The starting design was an 83-residue minibinder that laid its second and third helices against a rhodanese domain-containing protein from an unclassified Bacteroidota. All structures and binding effects described here come from computation, and none was measured.

Target sequence: MIYDKIITPLQLKKKIANEDELFIIDTRENTSFLKPIDSAIRLPASKIMEKLDTLPKEKPIILYCSHGVDSFFLMNILITEYGYTDVYSLKSGLEGWHKFIEKGAQ

Starting binder: NIEAIAEELKNALEYLKKQRKNKLTLADILEVLREAYYSVFGPDDDDDDDDDLDYAEFSEEEIEILELFVEIKTEALKDLKAQ

Backbone model:
Amino acid sequence: MIYDKIITPLQLKKKIANEDELFIIDTRENTSFLKPIDSAIRLPASKIMEKLDTLPKEKPIILYCSHGVDSFFLMNILITEYGYTDVYSLKSGLEGWHKFIEKGAQ
Amino acid sequence: NIEAIAEELKNALEYLKKQRKNKLTLADILEVLREAYYSVFGPDDDDDDDDDLDYAEFSEEEIEILELFVEIKTEALKDLKAQ
Repeated sequence: MIYDKIITPLQLKKKIANEDELFIIDTRENTSFLKPIDSAIRLPASKIMEKLDTLPKEKPIILYCSHGVDSFFLMNILITEYGYTDVYSLKSGLEGWHKFIEKGAQ
Repeated sequence: NIEAIAEELKNALEYLKKQRKNKLTLADILEVLREAYYSVFGPDDDDDDDDDLDYAEFSEEEIEILELFVEIKTEALKDLKAQ
């Protein structure tokens, strides 16, 4: 179901380790607050519809924003309106990712 | 209370649609959805949550509200795509 496409930081870490061509997209409109995930490409939510033809439809796409809200709705739209099937949203966004990384570093 | 939340979201979208002369963009819709989400769930600090290392889980109530937001979004997008 669509909620199976909301993934945790641990799940994202596993995908990064296991998938060679993972497309991670930083959808934040303002990114000066938190460092983006390594290898992420910035494509703000306000621009993503203009650039859909630059996104691979057949490779896994991970969307994230600061807290996971915009990226959840973006993921839903891509799946239901634009035919994407392998797209995911990071739960709790970049803030959750950094919290996960800090906890793992102990 | 969920019905009131849904009605406020619908009203916000209609108001914005009128302000934009029926030319809503996806970014406009996302902004309204994000504001509605935060008005219900709040980005308050809170300390409860924590770390769910392996499993993403929404409460049953959260899922119900999110599904309602998704339905309202789909209707707004239908109007946009019909242009």

From helix 2, the binder's Leu30, Leu33 and Tyr37 covered a hydrophobic target patch formed by Val69, Phe73 and Leu74, while its Arg34 made a salt bridge with target Asp70. Helix 3 ran from target Tyr3 past Phe72, Asn76 and Ile77 to Glu81. A long, aspartate-rich loop joined the two helices. Each candidate was built on the parent, the best design up to that point, and mutated positions always belong to the binder.

The first candidate combined Leu30 to Phe, Tyr37 to Asn and Val70 to Ile, and its predicted affinity fell below the parent's. Leu30 had nestled against target Phe73 and Leu74, Tyr37 against target Val69, and Val70 against target Phe72 and Asn76. The mutant could not be placed on the target with confidence, so its contacts are unknown. Crowding by the two larger side chains or loss of the tyrosine ring could each have contributed.

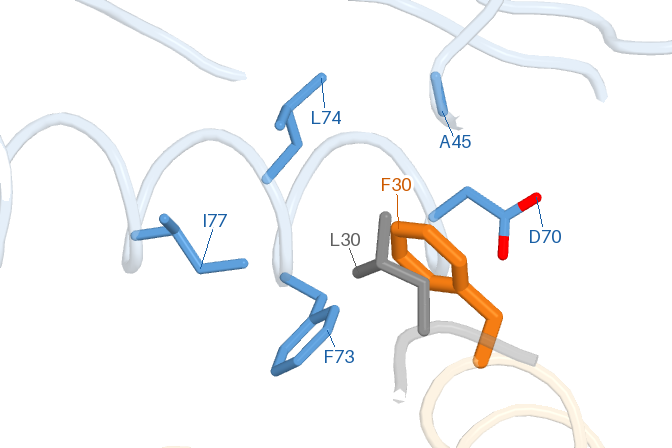
Leu30 to Phe near target Asp70, Phe73, Leu74 and Ile77, with the old side chain gray, the new one orange and target residues blue. Throughout, dashed lines are the polar contacts of just the one model drawn; only those that persist from model to model count as bonds in the text.

When Phe58 to Ile, Glu67 to Gln and Leu77 to Ile were introduced, the modelled complex was about as tight as before. In the loop, Phe58 had rested on target Tyr3 and Ile6, whereas isoleucine only grazed target Ile6 and Lys91. Gln67 replaced packing against target Tyr3 with a backbone hydrogen bond, and position 77 kept target Ile77 but lost Glu81. New contact between binder Leu66 and target Phe72 may have offset the losses.

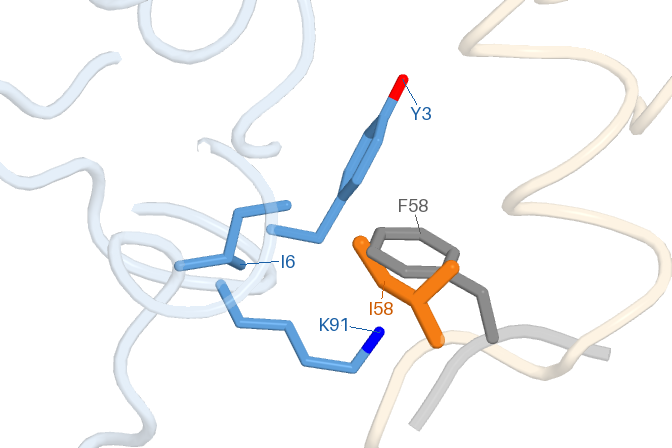
Phe58 to Ile beside target Tyr3, Ile6 and Lys91.

The bottom line on Val70 to Ala with Lys78 to Arg was improved predicted binding. Alanine still touched target Phe72 and Asn76, while neither residue at 78 made a steady contact. The pose shifted, bringing binder Phe58 against target Gly68 and Val69 and giving binder Ala56 a backbone hydrogen bond to target Ser92, although a couple of helix contacts were lost. A smaller side chain at 70 may have let helix 3 settle differently, but the mutations were not tested separately. This candidate became the parent.

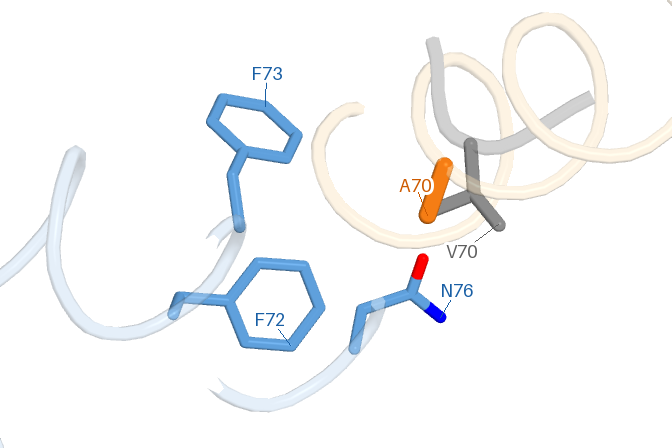
Val70 to Ala beside target Phe72, Phe73 and Asn76.

With Ala56 to Gly and Phe69 to Leu, computed affinity diminished. Glycine lost the backbone hydrogen bond to target Ser92 and merely brushed that region. On helix 3, leucine reached target Phe73 just as phenylalanine had, but binder Lys73 lost a salt bridge to target Glu81. A floppier loop or a smaller hydrophobic surface at 69 could account for the decline.

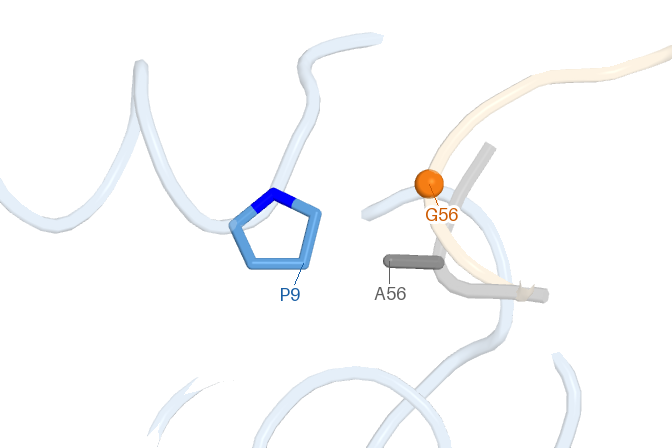
Ala56 to Gly near target Pro9, with the old binder laid onto the new pose.

When Tyr37 to Phe, Asp54 to Tyr and Ala70 to Glu went in together, the complex was predicted to be weaker. Phe37 kept target Val69 and added Phe73. Tyr54, however, gave up the aspartate's salt bridge to target Lys99 for a glancing touch on Lys91. Glu70 hydrogen-bonded to target Asn76 but left Phe72, and the pose moved. The lost charge pair and a long, charged side chain at 70 are both plausible causes.

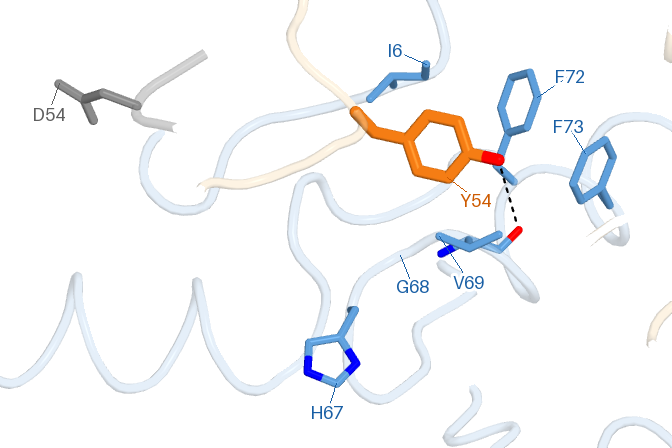
Asp54 to Tyr, with the old binder laid onto the new pose and target Ile6, His67, Val69, Phe72 and Phe73 drawn.

For Asp52 to Tyr with Lys73 to Asp, the result was a large improvement in predicted binding. Asp52 had made no steady contact, but tyrosine lay against target Phe100 and Lys103, where a ring can cover both an aromatic neighbor and the nonpolar stem of a lysine. On helix 3, Asp73 gave up the lysine's links to target Thr80 and Glu81, kept Asn76 and Ile77, and added Phe73.

The pose shifted again, with binder Asp50 pairing with target Lys91 and binder Asp51 meeting target Pro9. The loop appeared to have gained a firmer anchor, though either mutation may have driven the rearrangement. Both were carried forward.

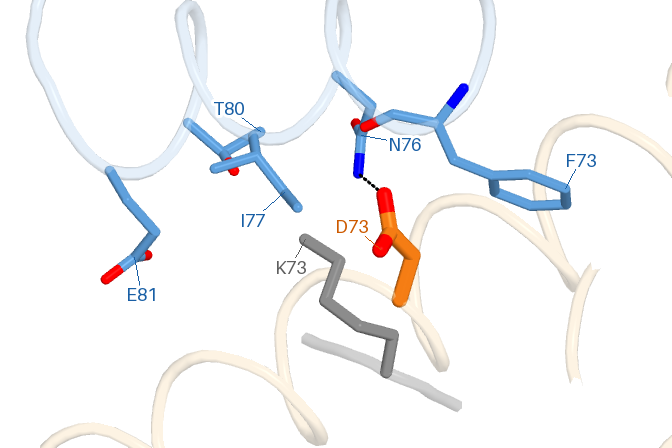
Lys73 to Asp among target Phe73, Asn76, Ile77, Thr80 and Glu81.

Asp48 to Glu, Asp51 to Leu and Tyr55 to Lys together raised predicted affinity over that new parent. Glutamate, one carbon longer, formed a salt bridge with target Lys103 where aspartate had found no steady partner. Leu51 preserved a backbone-to-backbone hydrogen bond with target Leu10 and extended its packing from target Pro9 to Gly96, a nonpolar site that probably suits leucine better than a carboxylate. Position 55 only skimmed the target before and after. All three mutations passed into the next parent.

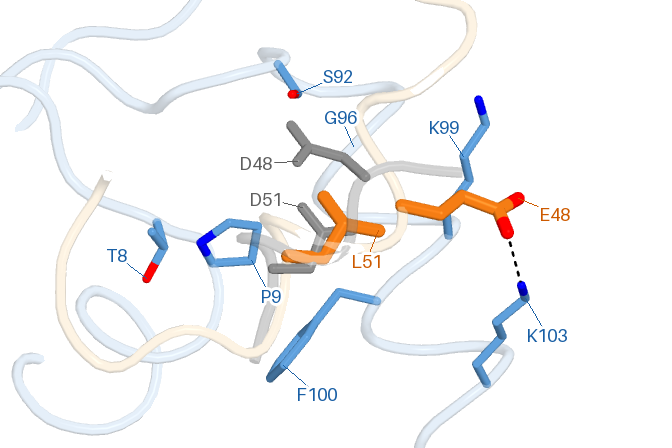
Asp51 to Leu and Asp48 to Glu, with target Pro9, Gly96, Phe100 and Lys103 among the residues drawn.

When Tyr37 to Asp and Glu67 to Asp were introduced, the modelled complex was far weaker. Tyr37 had been covering target Val69 and Phe73, and aspartate made no steady contact at all. Position 67 stayed at the fringe, near target Tyr3. The likelier cause was therefore the change at 37, which stripped a ring from the hydrophobic patch and put a negative charge on the helix facing target Asp70.

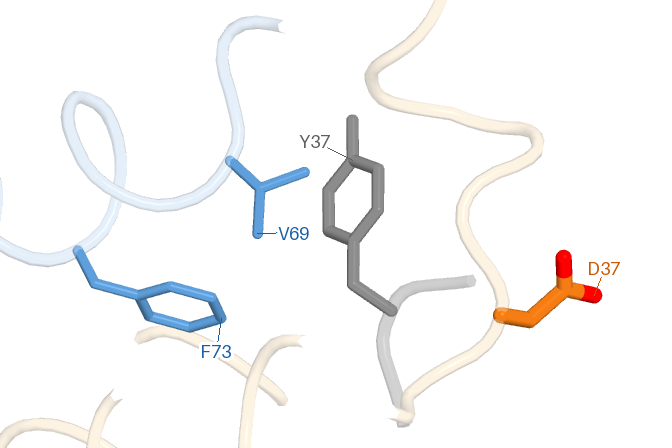
Tyr37 to Asp by target Val69 and Phe73.

The verdict on Asn22 to Gly with Phe58 to Tyr was essentially unchanged predicted binding. Loop position 22 had no steady target contact in either form. Tyr58 retained the ring's contacts with target Tyr3 and Ile6 but lost Lys91, so the added hydroxyl brought no evident benefit.

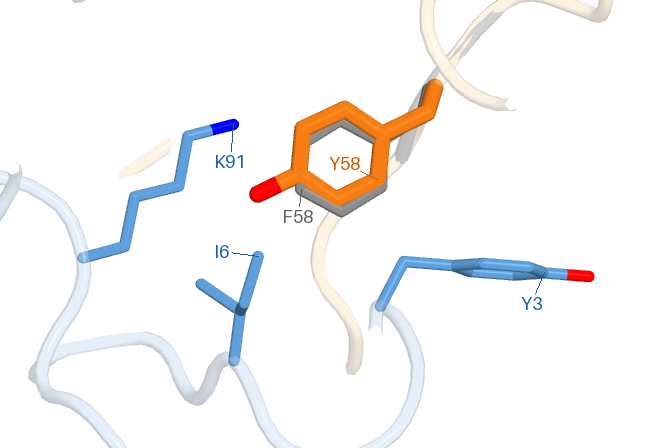
Phe58 to Tyr beside target Tyr3, Ile6 and Lys91.

A candidate with Ala4 to Glu, Phe58 to Tyr and Ile63 to Lys retained the parent's computed affinity. Position 4, on helix 1, stayed out of the interface, and this time Tyr58 kept all of the phenylalanine's partners. Lys63 leaned on target Tyr3 as isoleucine had, presumably using its hydrocarbon stem.

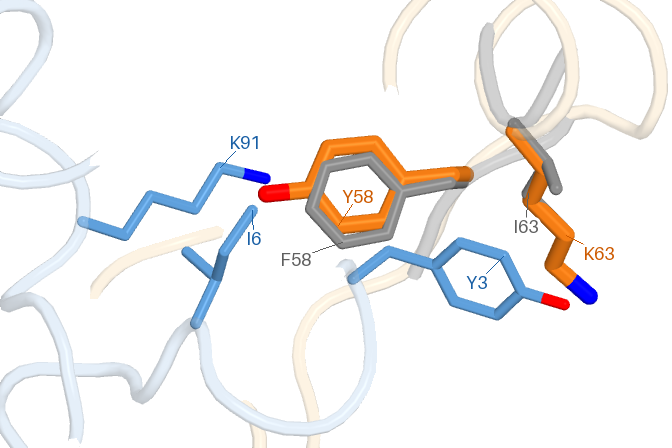
Phe58 to Tyr and Ile63 to Lys, with target Tyr3, Ile6 and Lys91.

When Tyr37 to Trp was paired with Leu77 to Asn, the predicted complex was no tighter or looser to speak of. The larger ring held target Val69 and Phe73 and also reached Phe72. Asn77 kept target Ile77 but lost the leucine's contacts with target Glu81 and Tyr82, and binder Leu30 came away from target Leu74. A gain at one end may have cancelled a loss at the other.

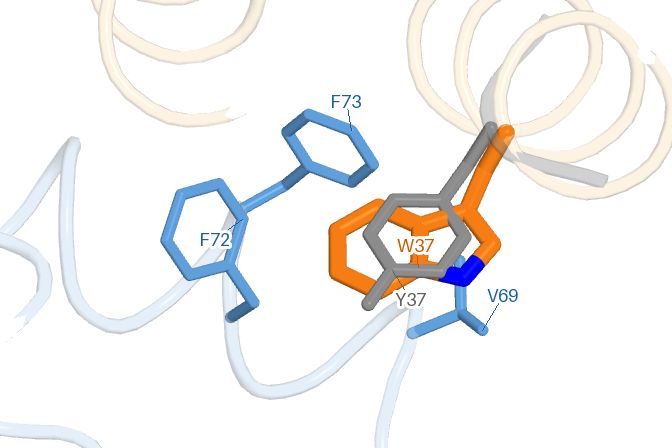
Tyr37 to Trp against target Val69, Phe72 and Phe73.

The bottom line on Asp54 to Glu with Ile63 to Lys was that modelled binding stayed about level. In this parent, Asp54 had a backbone hydrogen bond to target Gln11 and a salt bridge to target Lys14. Glutamate preserved both and also met target Leu10, suggesting that either acid could serve. Lys63 again lay against target Tyr3.

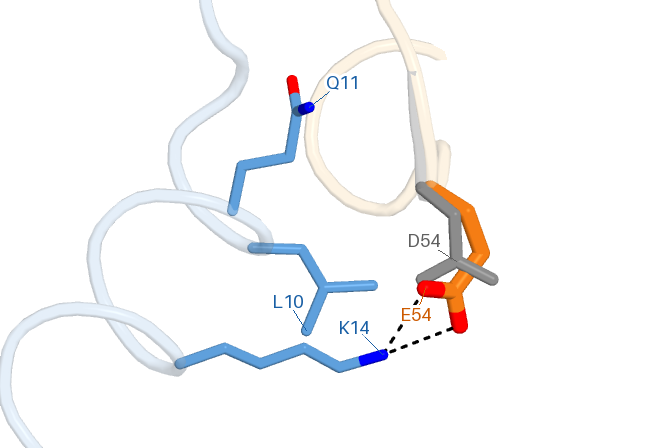
Asp54 to Glu beside target Leu10, Gln11 and Lys14.

With Ala27 to Met, Asp54 to Glu and Phe58 to Tyr, predicted affinity remained close to the parent's. Ala27, on helix 2, no longer had a steady contact, and the longer methionine stretched to target Glu29, Ala45 and Ser46. Glu54 behaved as before, while binder Tyr58, Asp50 and Ala56 all lost hold of target Lys91. The extra reach brought no net gain.

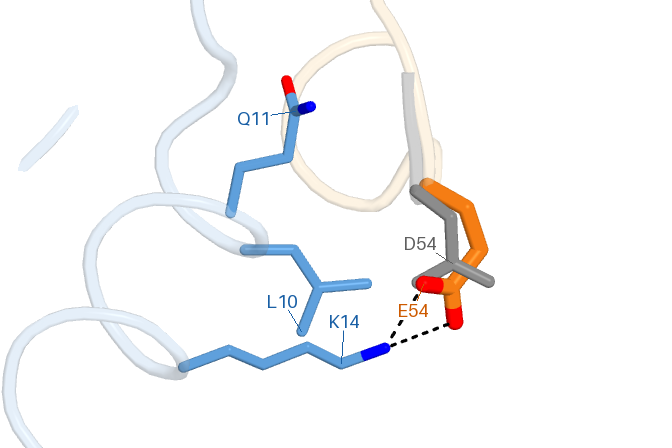
Asp54 to Glu, with target Leu10, Gln11 and Lys14 drawn.

When Ala27 to Met, Ala56 to Pro and Ile63 to Lys were combined, the computed complex was again about as tight. Met27 and Lys63 repeated their earlier contacts. Ala56 had touched only target Lys91, and proline added target Ile6, Ile7 and Thr8. Proline can also stiffen a loop, so the contacts do not explain why nothing was gained.

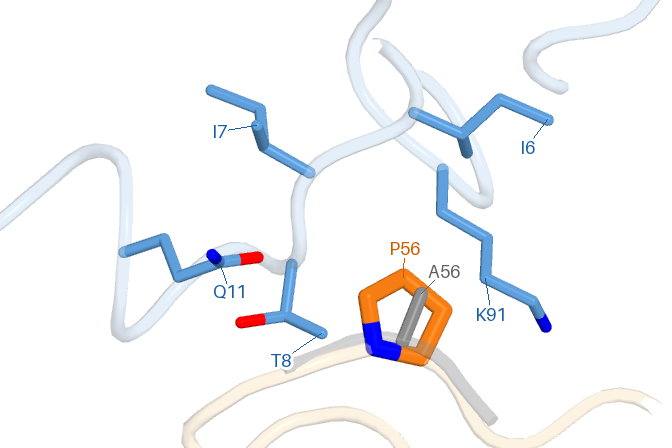
Ala56 to Pro near target Ile6, Ile7, Thr8 and Lys91.

Tyr37 to Phe, Ala56 to Pro and Phe58 to Tyr left predicted binding largely unaffected. Phe37 covered target Val69 and Phe73 as tyrosine had, which suggests that the ring mattered more than the hydroxyl. Pro56 made the same broad contact, but Tyr58 kept only target Ile6. Binder Tyr38 gained a hydrogen bond to target His67.

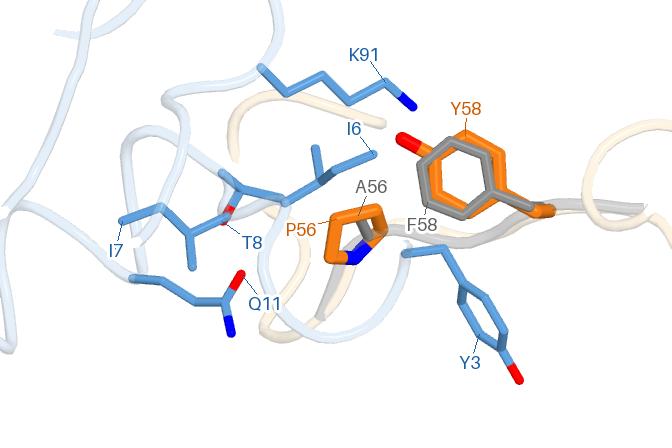
Ala56 to Pro and Phe58 to Tyr, with target Tyr3, Ile6, Thr8 and Lys91 among the residues shown.

With just Ala56 to Pro and Phe58 to Tyr, predicted affinity also matched the parent's. Proline again spread over target Ile6, Ile7, Thr8 and Lys91, while Tyr58 lost target Tyr3 and Lys91, possibly an even trade. Since this candidate differed from the previous one only at 37, tyrosine and phenylalanine appeared interchangeable there.

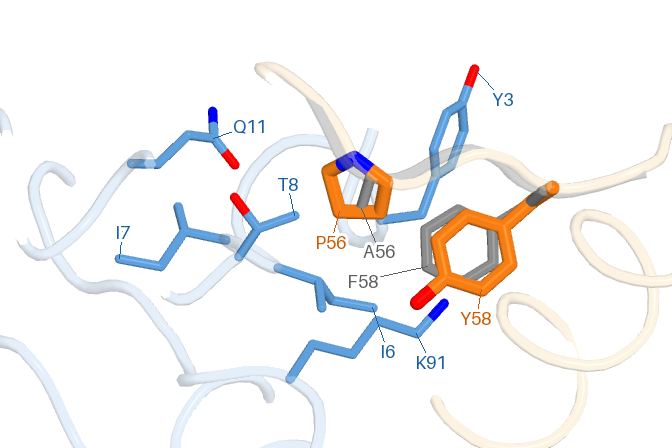
Ala56 to Pro and Phe58 to Tyr near target Tyr3, Ile6, Ile7, Thr8 and Lys91.

The best design overall was thus the seventh candidate, carrying Asp48 to Glu, Asp51 to Leu, Asp52 to Tyr, Tyr55 to Lys, Val70 to Ala, Lys73 to Asp and Lys78 to Arg. It was predicted to bind far better than the start, with a confidently modelled interface in which Arg78 had come to pair with target Glu81.

Final binder: NIEAIAEELKNALEYLKKQRKNKLTLADILEVLREAYYSVFGPDDDDEDDLYLDKAEFSEEEIEILELFAEIDTEALRDLKAQ

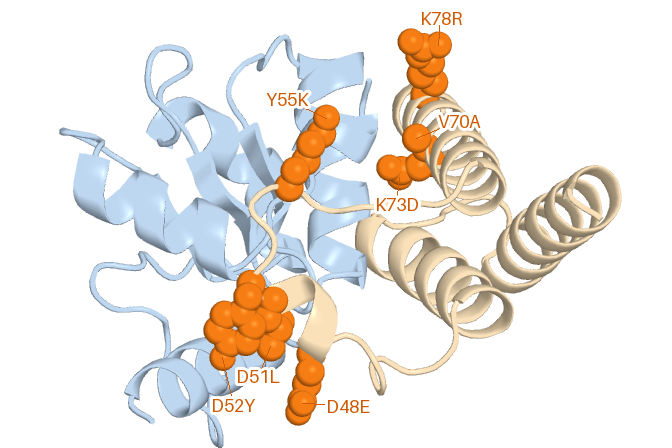
The whole final complex, with the target pale blue, the binder pale orange and the side chains that differ from the start as orange spheres.

On this target, the predictions favored hydrophobic cover for Val69, Phe72, Phe73 and Leu74, supplied by binder Leu30, Leu33, Leu66, Phe69 and an aromatic ring at 37. Along binder helix 3, they favored a small residue at 70 and aspartate at 73 facing target Asn76, with basic residues at 78 and 81 beside target Glu81. In the binder's loop, they favored leucine at 51 against target Pro9 and Gly96, tyrosine at 52 against target Phe100 and Lys103, and acids at 47, 48, 50 and 54 to meet target Lys91, Lys103 and Lys14. Binder positions 27, 58 and 63 tolerated the replacements tried.

The changes to avoid, though all were seen only in combination with others, were a small polar or acidic residue at binder position 37, a side chain larger than valine at 70, tyrosine in place of the acid at 54, and glycine at 56 together with leucine at 69.